Researcher: The target is hydrogenase maturation factor HypA: MLINESTVMHEMSIAQNIMDLCLEEGKKAKAEKIIKINIRIGRLTGIVSDSLTFCFDIMKEGTIADNAEMMIITNPVRLRCKKCETEYVVDDLPWMCANCDSLRYSIISGNEFYIESIELE

The starting antibody Fv, with each chain numbered sequentially, is: VH: QVQLVESGPALVKPTQTLTLTCSFSGFSLTEKFIFVSWIRQPPGKALEWLALIASKDSKRYSSSLKTRLTISKDTSKSQVVLTMTNMDPVDTATYYCARTKYDLDDGTGAIDLWGRGTLVTVSS VL: QPVLTQPPSASGTPGQRVTISCSGSSSNIGVFSVSWYQQVPGTAPKLLIYGNSNRPSGVPDRFSGSKSATSASLAISGLQSEDEADYYCAASDRDVVFSAVFGGGTKLTVL

The predicted pose of the binder on its target:
Amino acid sequence: MLINESTVMHEMSIAQNIMDLCLEEGKKAKAEKIIKINIRIGRLTGIVSDSLTFCFDIMKEGTIADNAEMMIITNPVRLRCKKCETEYVVDDLPWMCANCDSLRYSIISGNEFYIESIELE
Amino acid sequence: QVQLVESGPALVKPTQTLTLTCSFSGFSLTEKFIFVSWIRQPPGKALEWLALIASKDSKRYSSSLKTRLTISKDTSKSQVVLTMTNMDPVDTATYYCARTKYDLDDGTGAIDLWGRGTLVTVSS
Amino acid sequence: QPVLTQPPSASGTPGQRVTISCSGSSSNIGVFSVSWYQQVPGTAPKLLIYGNSNRPSGVPDRFSGSKSATSASLAISGLQSEDEADYYCAASDRDVVFSAVFGGGTKLTVL
Repeated sequence: MLINESTVMHEMSIAQNIMDLCLEEGKKAKAEKIIKINIRIGRLTGIVSDSLTFCFDIMKEGTIADNAEMMIITNPVRLRCKKCETEYVVDDLPWMCANCDSLRYSIISGNEFYIESIELE
Repeated sequence: QVQLVESGPALVKPTQTLTLTCSFSGFSLTEKFIFVSWIRQPPGKALEWLALIASKDSKRYSSSLKTRLTISKDTSKSQVVLTMTNMDPVDTATYYCARTKYDLDDGTGAIDLWGRGTLVTVSS
Repeated sequence: QPVLTQPPSASGTPGQRVTISCSGSSSNIGVFSVSWYQQVPGTAPKLLIYGNSNRPSGVPDRFSGSKSATSASLAISGLQSEDEADYYCAASDRDVVFSAVFGGGTKLTVL
């Protein structure tokens, strides 16, 4: 389940989009409750997970998600070296190839944001 | 009459725990995105946000002070309680209880109602 | 220590227009709306502007606000002696959504 988002969106708008998607899926499945929502967020999105969870916890009140737990996993920045094609994960700058020290890269992941799974009852 | 009134000690000794109570009327914390917040202002200095509490016991704390702060509510009494541990003379300030309202559609929010404030002095 | 930057003082004569600036960053004003508070010495702050430019009921239309990028401005037209007060800008921050970060305040003197 993919969440389409703008780089200018803040955590309140993102939480509303997640809520709408989760409630829609619960309705389709005729679920009585949403138990857990597993979210993947790339580090390059700049989304603050704690703020996102706070917004969701307020919005879920009085819905079938009222007792749902939002679980967020932050995906690392994964690069591919343009010189040697090695794929590597980076934390902090500078981003250098783990094999050949090249500073030239393409981004494999780190900008994604999606619902990985929803647990229903 | 919508209002908030702070109560608590005017004088606290260093290392003691401060307990402040906010009694509010004319609105309810059962509404989403209506919060009770605490803000302080040292004499002659700027406002500093401390904490908030929302409808379902959701809470937020100042990053720099979160290890010293606890906020709670008693909905049956329309009260919010703030505790702050290990008080120091630099914590001398007027402490305000306030209502914060946010509009979900556009993310606008503000502190639209303030209590009168209560001065807390931390002596040496 | 204030997160948002305001000039420490401003002044004007009755009838003039005065502006007060507020400078922030992409983590606060760049993402969240700005509110302004008026504080008469010895009293609690009062909401003056919210949502960048909206006036709550009871605030005269001579007070106006605007925002551009990571900065905001409060304008007071037709300055009156009772406008002498401290003025604070505020916005939330991405690190603690629904918190408030404040400017250092601007003392407005009416000459």

Modeller: All structures and effects here are computed predictions, with no binding measurements behind them.

Researcher: Round one is heavy K59→R, at a lysine that only grazes target F54. What happens?

Modeller: Predicted affinity is about the same. Arginine also just grazes F54, probably too peripheral to matter. The starting design remains the template, the best so far, on which each swap is made.

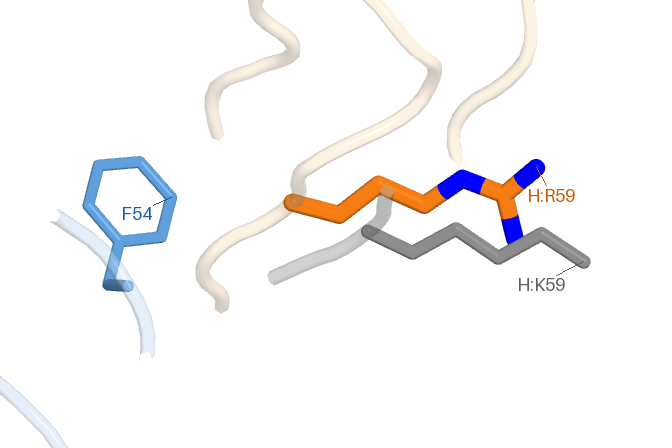
Heavy K59→R beside target F54, with the old side chain gray, the new one orange and target residues blue. Only one of the repeated predictions is pictured each time, with dashes for its possible hydrogen bonds; a bond that most other predictions lack is treated as absent in the text.

Researcher: Heavy R60 forms a salt bridge with target D50, hydrogen-bonds to S51 and lies against F54. What does R60→F do?

Modeller: Predicted affinity decreases sharply, so arginine stays. The complex cannot be placed reliably, leaving no contacts to interpret. A broad, rigid ring may fit poorly here.

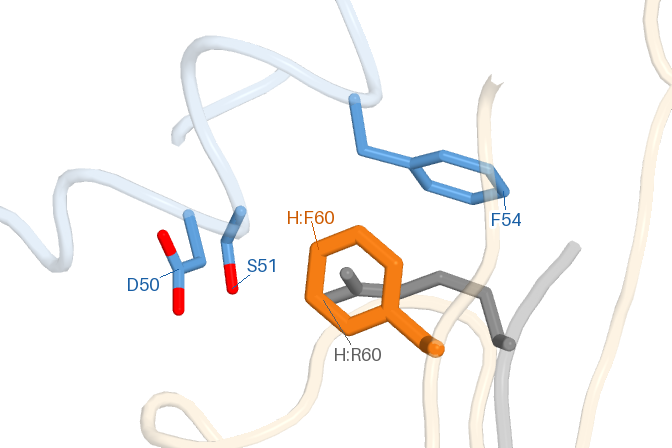
Heavy R60→F with target D50, S51 and F54.

Researcher: And light D95→E, where the aspartate brushes target S51?

Modeller: There is little change in predicted affinity, and the template stands. Glutamate makes no lasting contact, and heavy R60 loses its hydrogen bond to target S51, apparently at little cost.

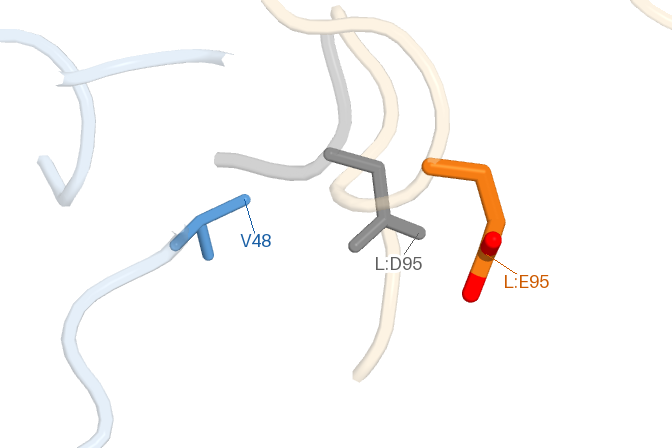
Light D95→E near target V48.

Researcher: Heavy K56 rests against target E61 and engages both the charge and the backbone of D66. How does K56→R fare?

Modeller: Predicted affinity increases, making this the template. Arginine keeps those contacts and adds a salt bridge to target E61. Its broad, charged tip probably spans the acidic side chains better than lysine's amine.

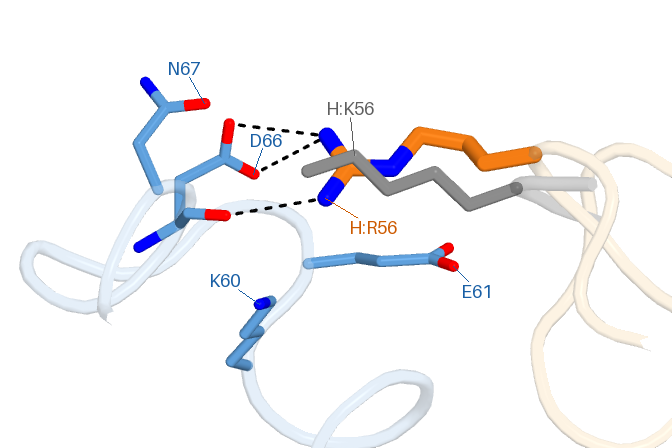
Heavy K56→R with target K60, E61, D66 and N67.

Researcher: Light R94 pairs with target E11, and its backbone hydrogen-bonds to S51. What about R94→I?

Modeller: That decreases predicted affinity and is dropped. Isoleucine finds no steady partner and the antibody shifts, gaining contacts around target F54 and C55 while heavy K32 loses its hold on target M59 and E61. A long, polar side chain may help set the binding orientation.

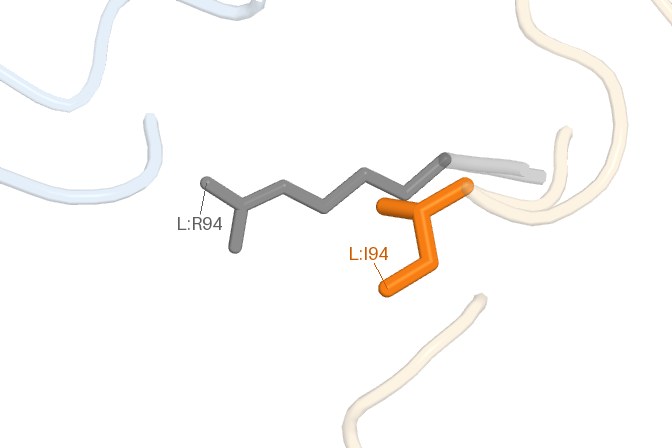
Light R94→I, with the previous binder superimposed on the new pose.

Researcher: Round six combines heavy R56→V and R60→K. These arginines form salt bridges, the former with target E61 and D66, the latter with D50. The result?

Modeller: A large decrease in predicted affinity, so neither is kept. Valine touches target I58 and E61, and lysine touches F54, but the salt bridges vanish. The pose moves, and light R94 and V97 lose their backbone hydrogen bonds to target S51. Lost charge pairing plausibly contributes, though neither swap can be singled out.

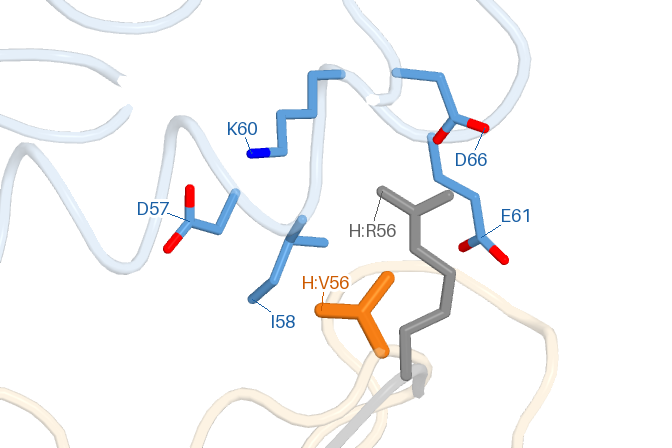
Heavy R56→V with target D57, I58, K60, E61 and D66.

Researcher: Heavy G107 scarcely reaches target M12. What comes of G107→N?

Modeller: Predicted affinity holds level, and glycine stays. Asparagine hydrogen-bonds to target H10, and heavy Y102 replaces heavy F33 against target M12, but heavy R60 loses its salt bridge. The gains and losses may cancel.

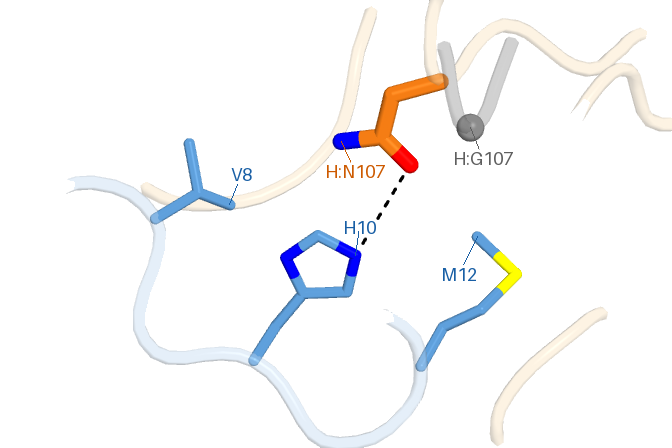
Heavy G107→N with target V8, H10 and M12.

Researcher: Heavy K32 lies along target I58, M59 and E61, hydrogen-bonding to the M59 and E61 backbone. Heavy S55 also hydrogen-bonds to target E61. What follows from K32→V with S55→R?

Modeller: Together they decrease predicted affinity, leaving the template as it is. The new arginine forms a salt bridge with target E61, but valine retains only I58, and heavy R60 separates from target D50. Losing lysine's backbone bonds may outweigh the new charge pair, although the swaps' effects cannot be separated.

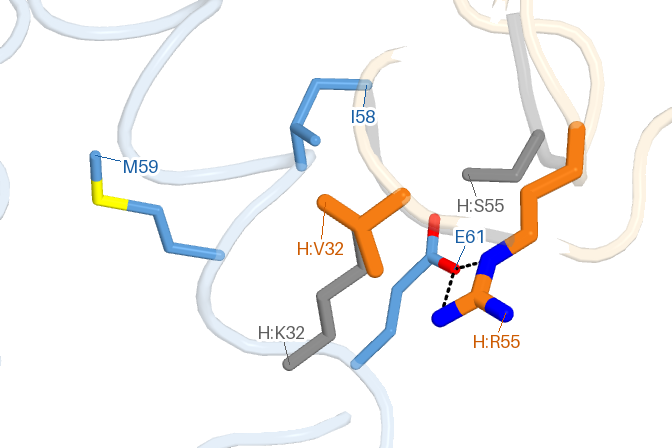
Heavy K32→V and S55→R with target I58, M59 and E61.

Researcher: Light F32 has no stable target contact. Light V97 sits against target S51, F54 and C55, its backbone bonded to S51. How about F32→N with V97→I?

Modeller: Predicted affinity increases, and both enter the template. Asparagine hydrogen-bonds to the backbone of target T7 and V8, while isoleucine meets V8, S51 and F54. Light R94 gives up its bonds to target E11 and S51. A better grip near the target's N-terminus may explain the gain, which belongs to the pair.

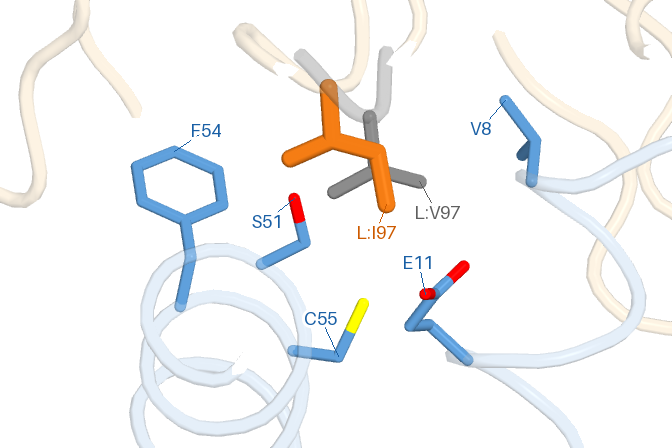
Light V97→I with target V8, E11, S51, F54 and C55.

Researcher: Heavy F33 nestles against target M12, I58 and M59, while heavy K59 skims target F54. What do F33→I and K59→W do together?

Modeller: Predicted affinity decreases, and both are discarded. Isoleucine loses steady contact, and tryptophan still only skims F54. The antibody shifts, bringing heavy D57 near the like-charged target D57. Losing the ring from that hydrophobic patch is a plausible cause, but tryptophan could contribute.

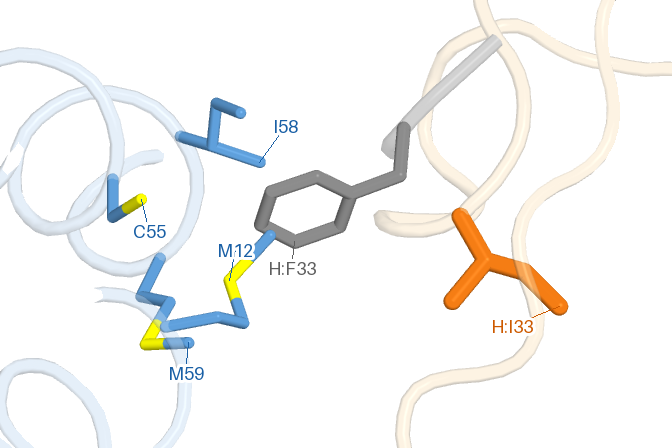
Heavy F33→I with target M12, C55, I58 and M59.

Researcher: And heavy S58→R, where serine rests on target F54?

Modeller: This swap increases predicted affinity and joins the template. Arginine lies against target F54 and D57, hydrogen-bonds to the D57 backbone and forms a salt bridge with E61. Its reach and charge seem to outweigh losses nearby, including heavy R56's hydrogen bond to the target D66 backbone.

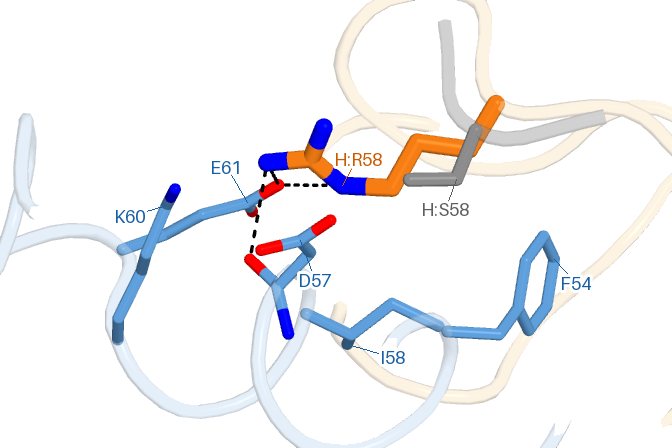
Heavy S58→R with target F54, D57, I58, K60 and E61.

Researcher: Round twelve repeats heavy G107→N, with glycine now at the fringe of target S6, V8, M9 and M12. What happens on this template?

Modeller: Predicted affinity is again essentially unchanged, so glycine remains. Asparagine settles against target V8 and M12, and other binder residues gain contacts with target M9 and E11. The contacts do not explain why no benefit follows.

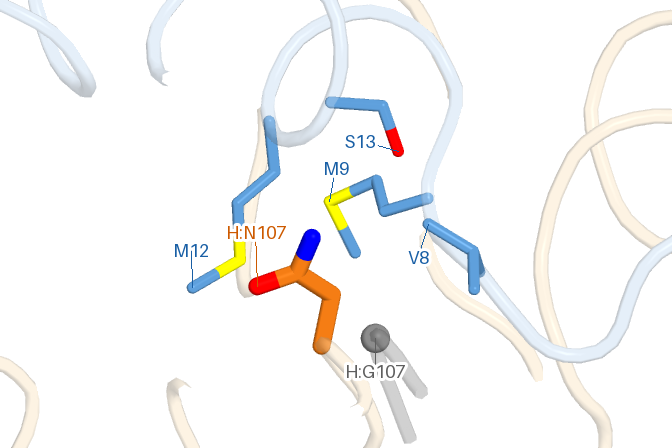
Heavy G107→N with target V8, M9, M12 and S13.

Researcher: Light F98 sits among target V8, M12, F54 and C55. How does F98→L compare?

Modeller: With leucine, predicted affinity decreases, so phenylalanine stays. Leucine only brushes target M12 and F54, and light R94 loses its hydrogen bond to the target G46 backbone. The smaller side chain probably underfills this hydrophobic site.

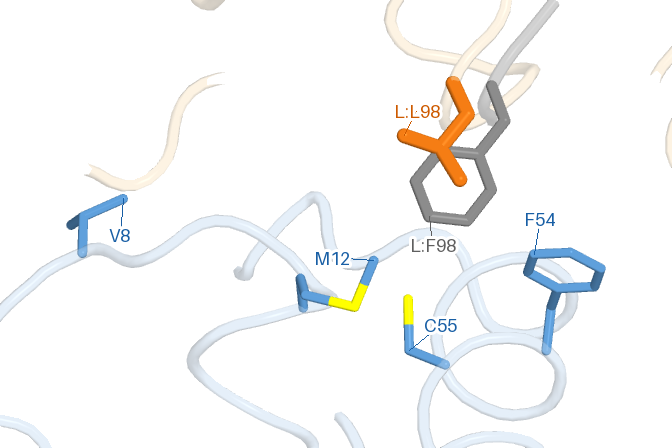
Light F98→L with target V8, M12, F54 and C55.

Researcher: Heavy R60 pairs with target D50 and leans on F54. Light V31 touches target T7, their backbones hydrogen-bonded. What about heavy R60→L with light V31→A?

Modeller: Predicted affinity hardly moves, and the template is retained. Leucine keeps the F54 contact without the salt bridge, and alanine just reaches target M9. Heavy Y102 and light F98 gain contact with that methionine, while light I97 leaves target F54. The D50 salt bridge appears dispensable in this setting.

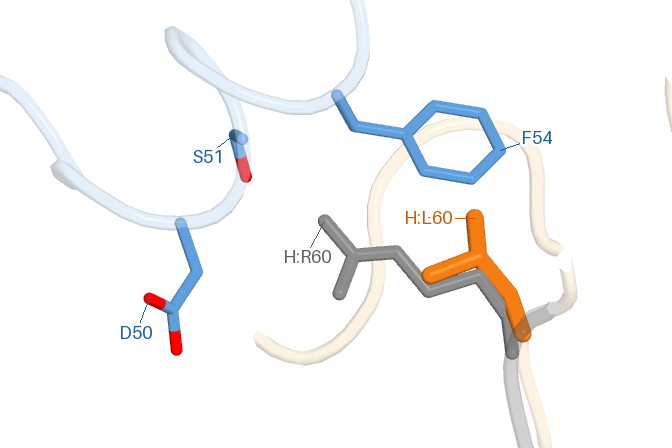
Heavy R60→L with target D50, S51 and F54.

Researcher: And light V31→A alone, starting from the same contacts with target T7?

Modeller: It leaves predicted affinity about where it is, and is not adopted. Alanine preserves the backbone pairing with T7, which presumably needs little from the side chain. That also suggests heavy R60→L is tolerated in its own right.

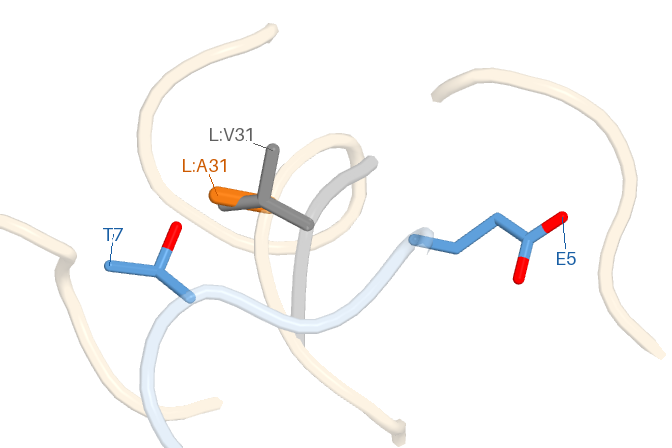
Light V31→A with target E5 and T7.

Researcher: Which design is best overall?

Modeller: The template carrying heavy K56→R and S58→R with light F32→N and V97→I. Predicted affinity increases greatly over the start, with moderate confidence in the modelled interface. Its sequence is: VH: QVQLVESGPALVKPTQTLTLTCSFSGFSLTEKFIFVSWIRQPPGKALEWLALIASRDRKRYSSSLKTRLTISKDTSKSQVVLTMTNMDPVDTATYYCARTKYDLDDGTGAIDLWGRGTLVTVSS VL: QPVLTQPPSASGTPGQRVTISCSGSSSNIGVNSVSWYQQVPGTAPKLLIYGNSNRPSGVPDRFSGSKSATSASLAISGLQSEDEADYYCAASDRDVIFSAVFGGGTKLTVL

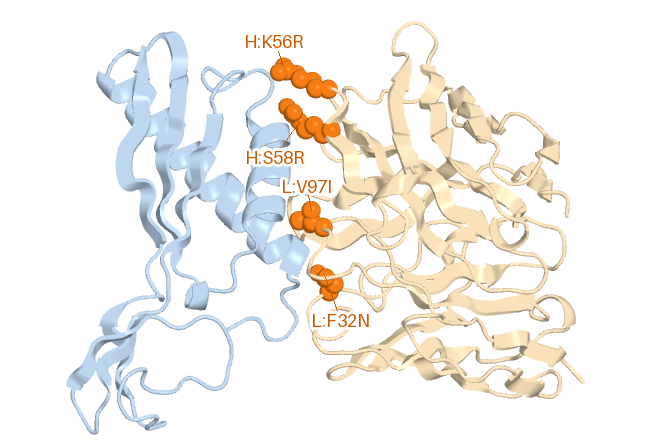
The final complex, with the target pale blue, the binder pale orange and side chains that differ from the start as orange spheres.

Researcher: What does this target want from a binder?

Modeller: The predictions favor long, positive side chains around target E61 and D66, namely arginines at heavy 56 and 58, with heavy K32 bonding to the nearby target backbone. They favor aromatic rings against the hydrophobic surface of target M12, F54, C55, I58 and M59: phenylalanine at light 98 and, less certainly, heavy 33. Light N32 and I97 together suit the region around target V8, offering hydrogen bonds and nonpolar bulk respectively, and light 94 is best left as arginine near target E11 and G46.

They argue against shrinking those rings or putting short, branched hydrophobic residues at light 94 and, judging from paired swaps, heavy 32 and 56. Heavy 60 accepts arginine and apparently leucine, but phenylalanine is disfavored. Extra contacts alone, as at heavy 107, need not increase predicted affinity.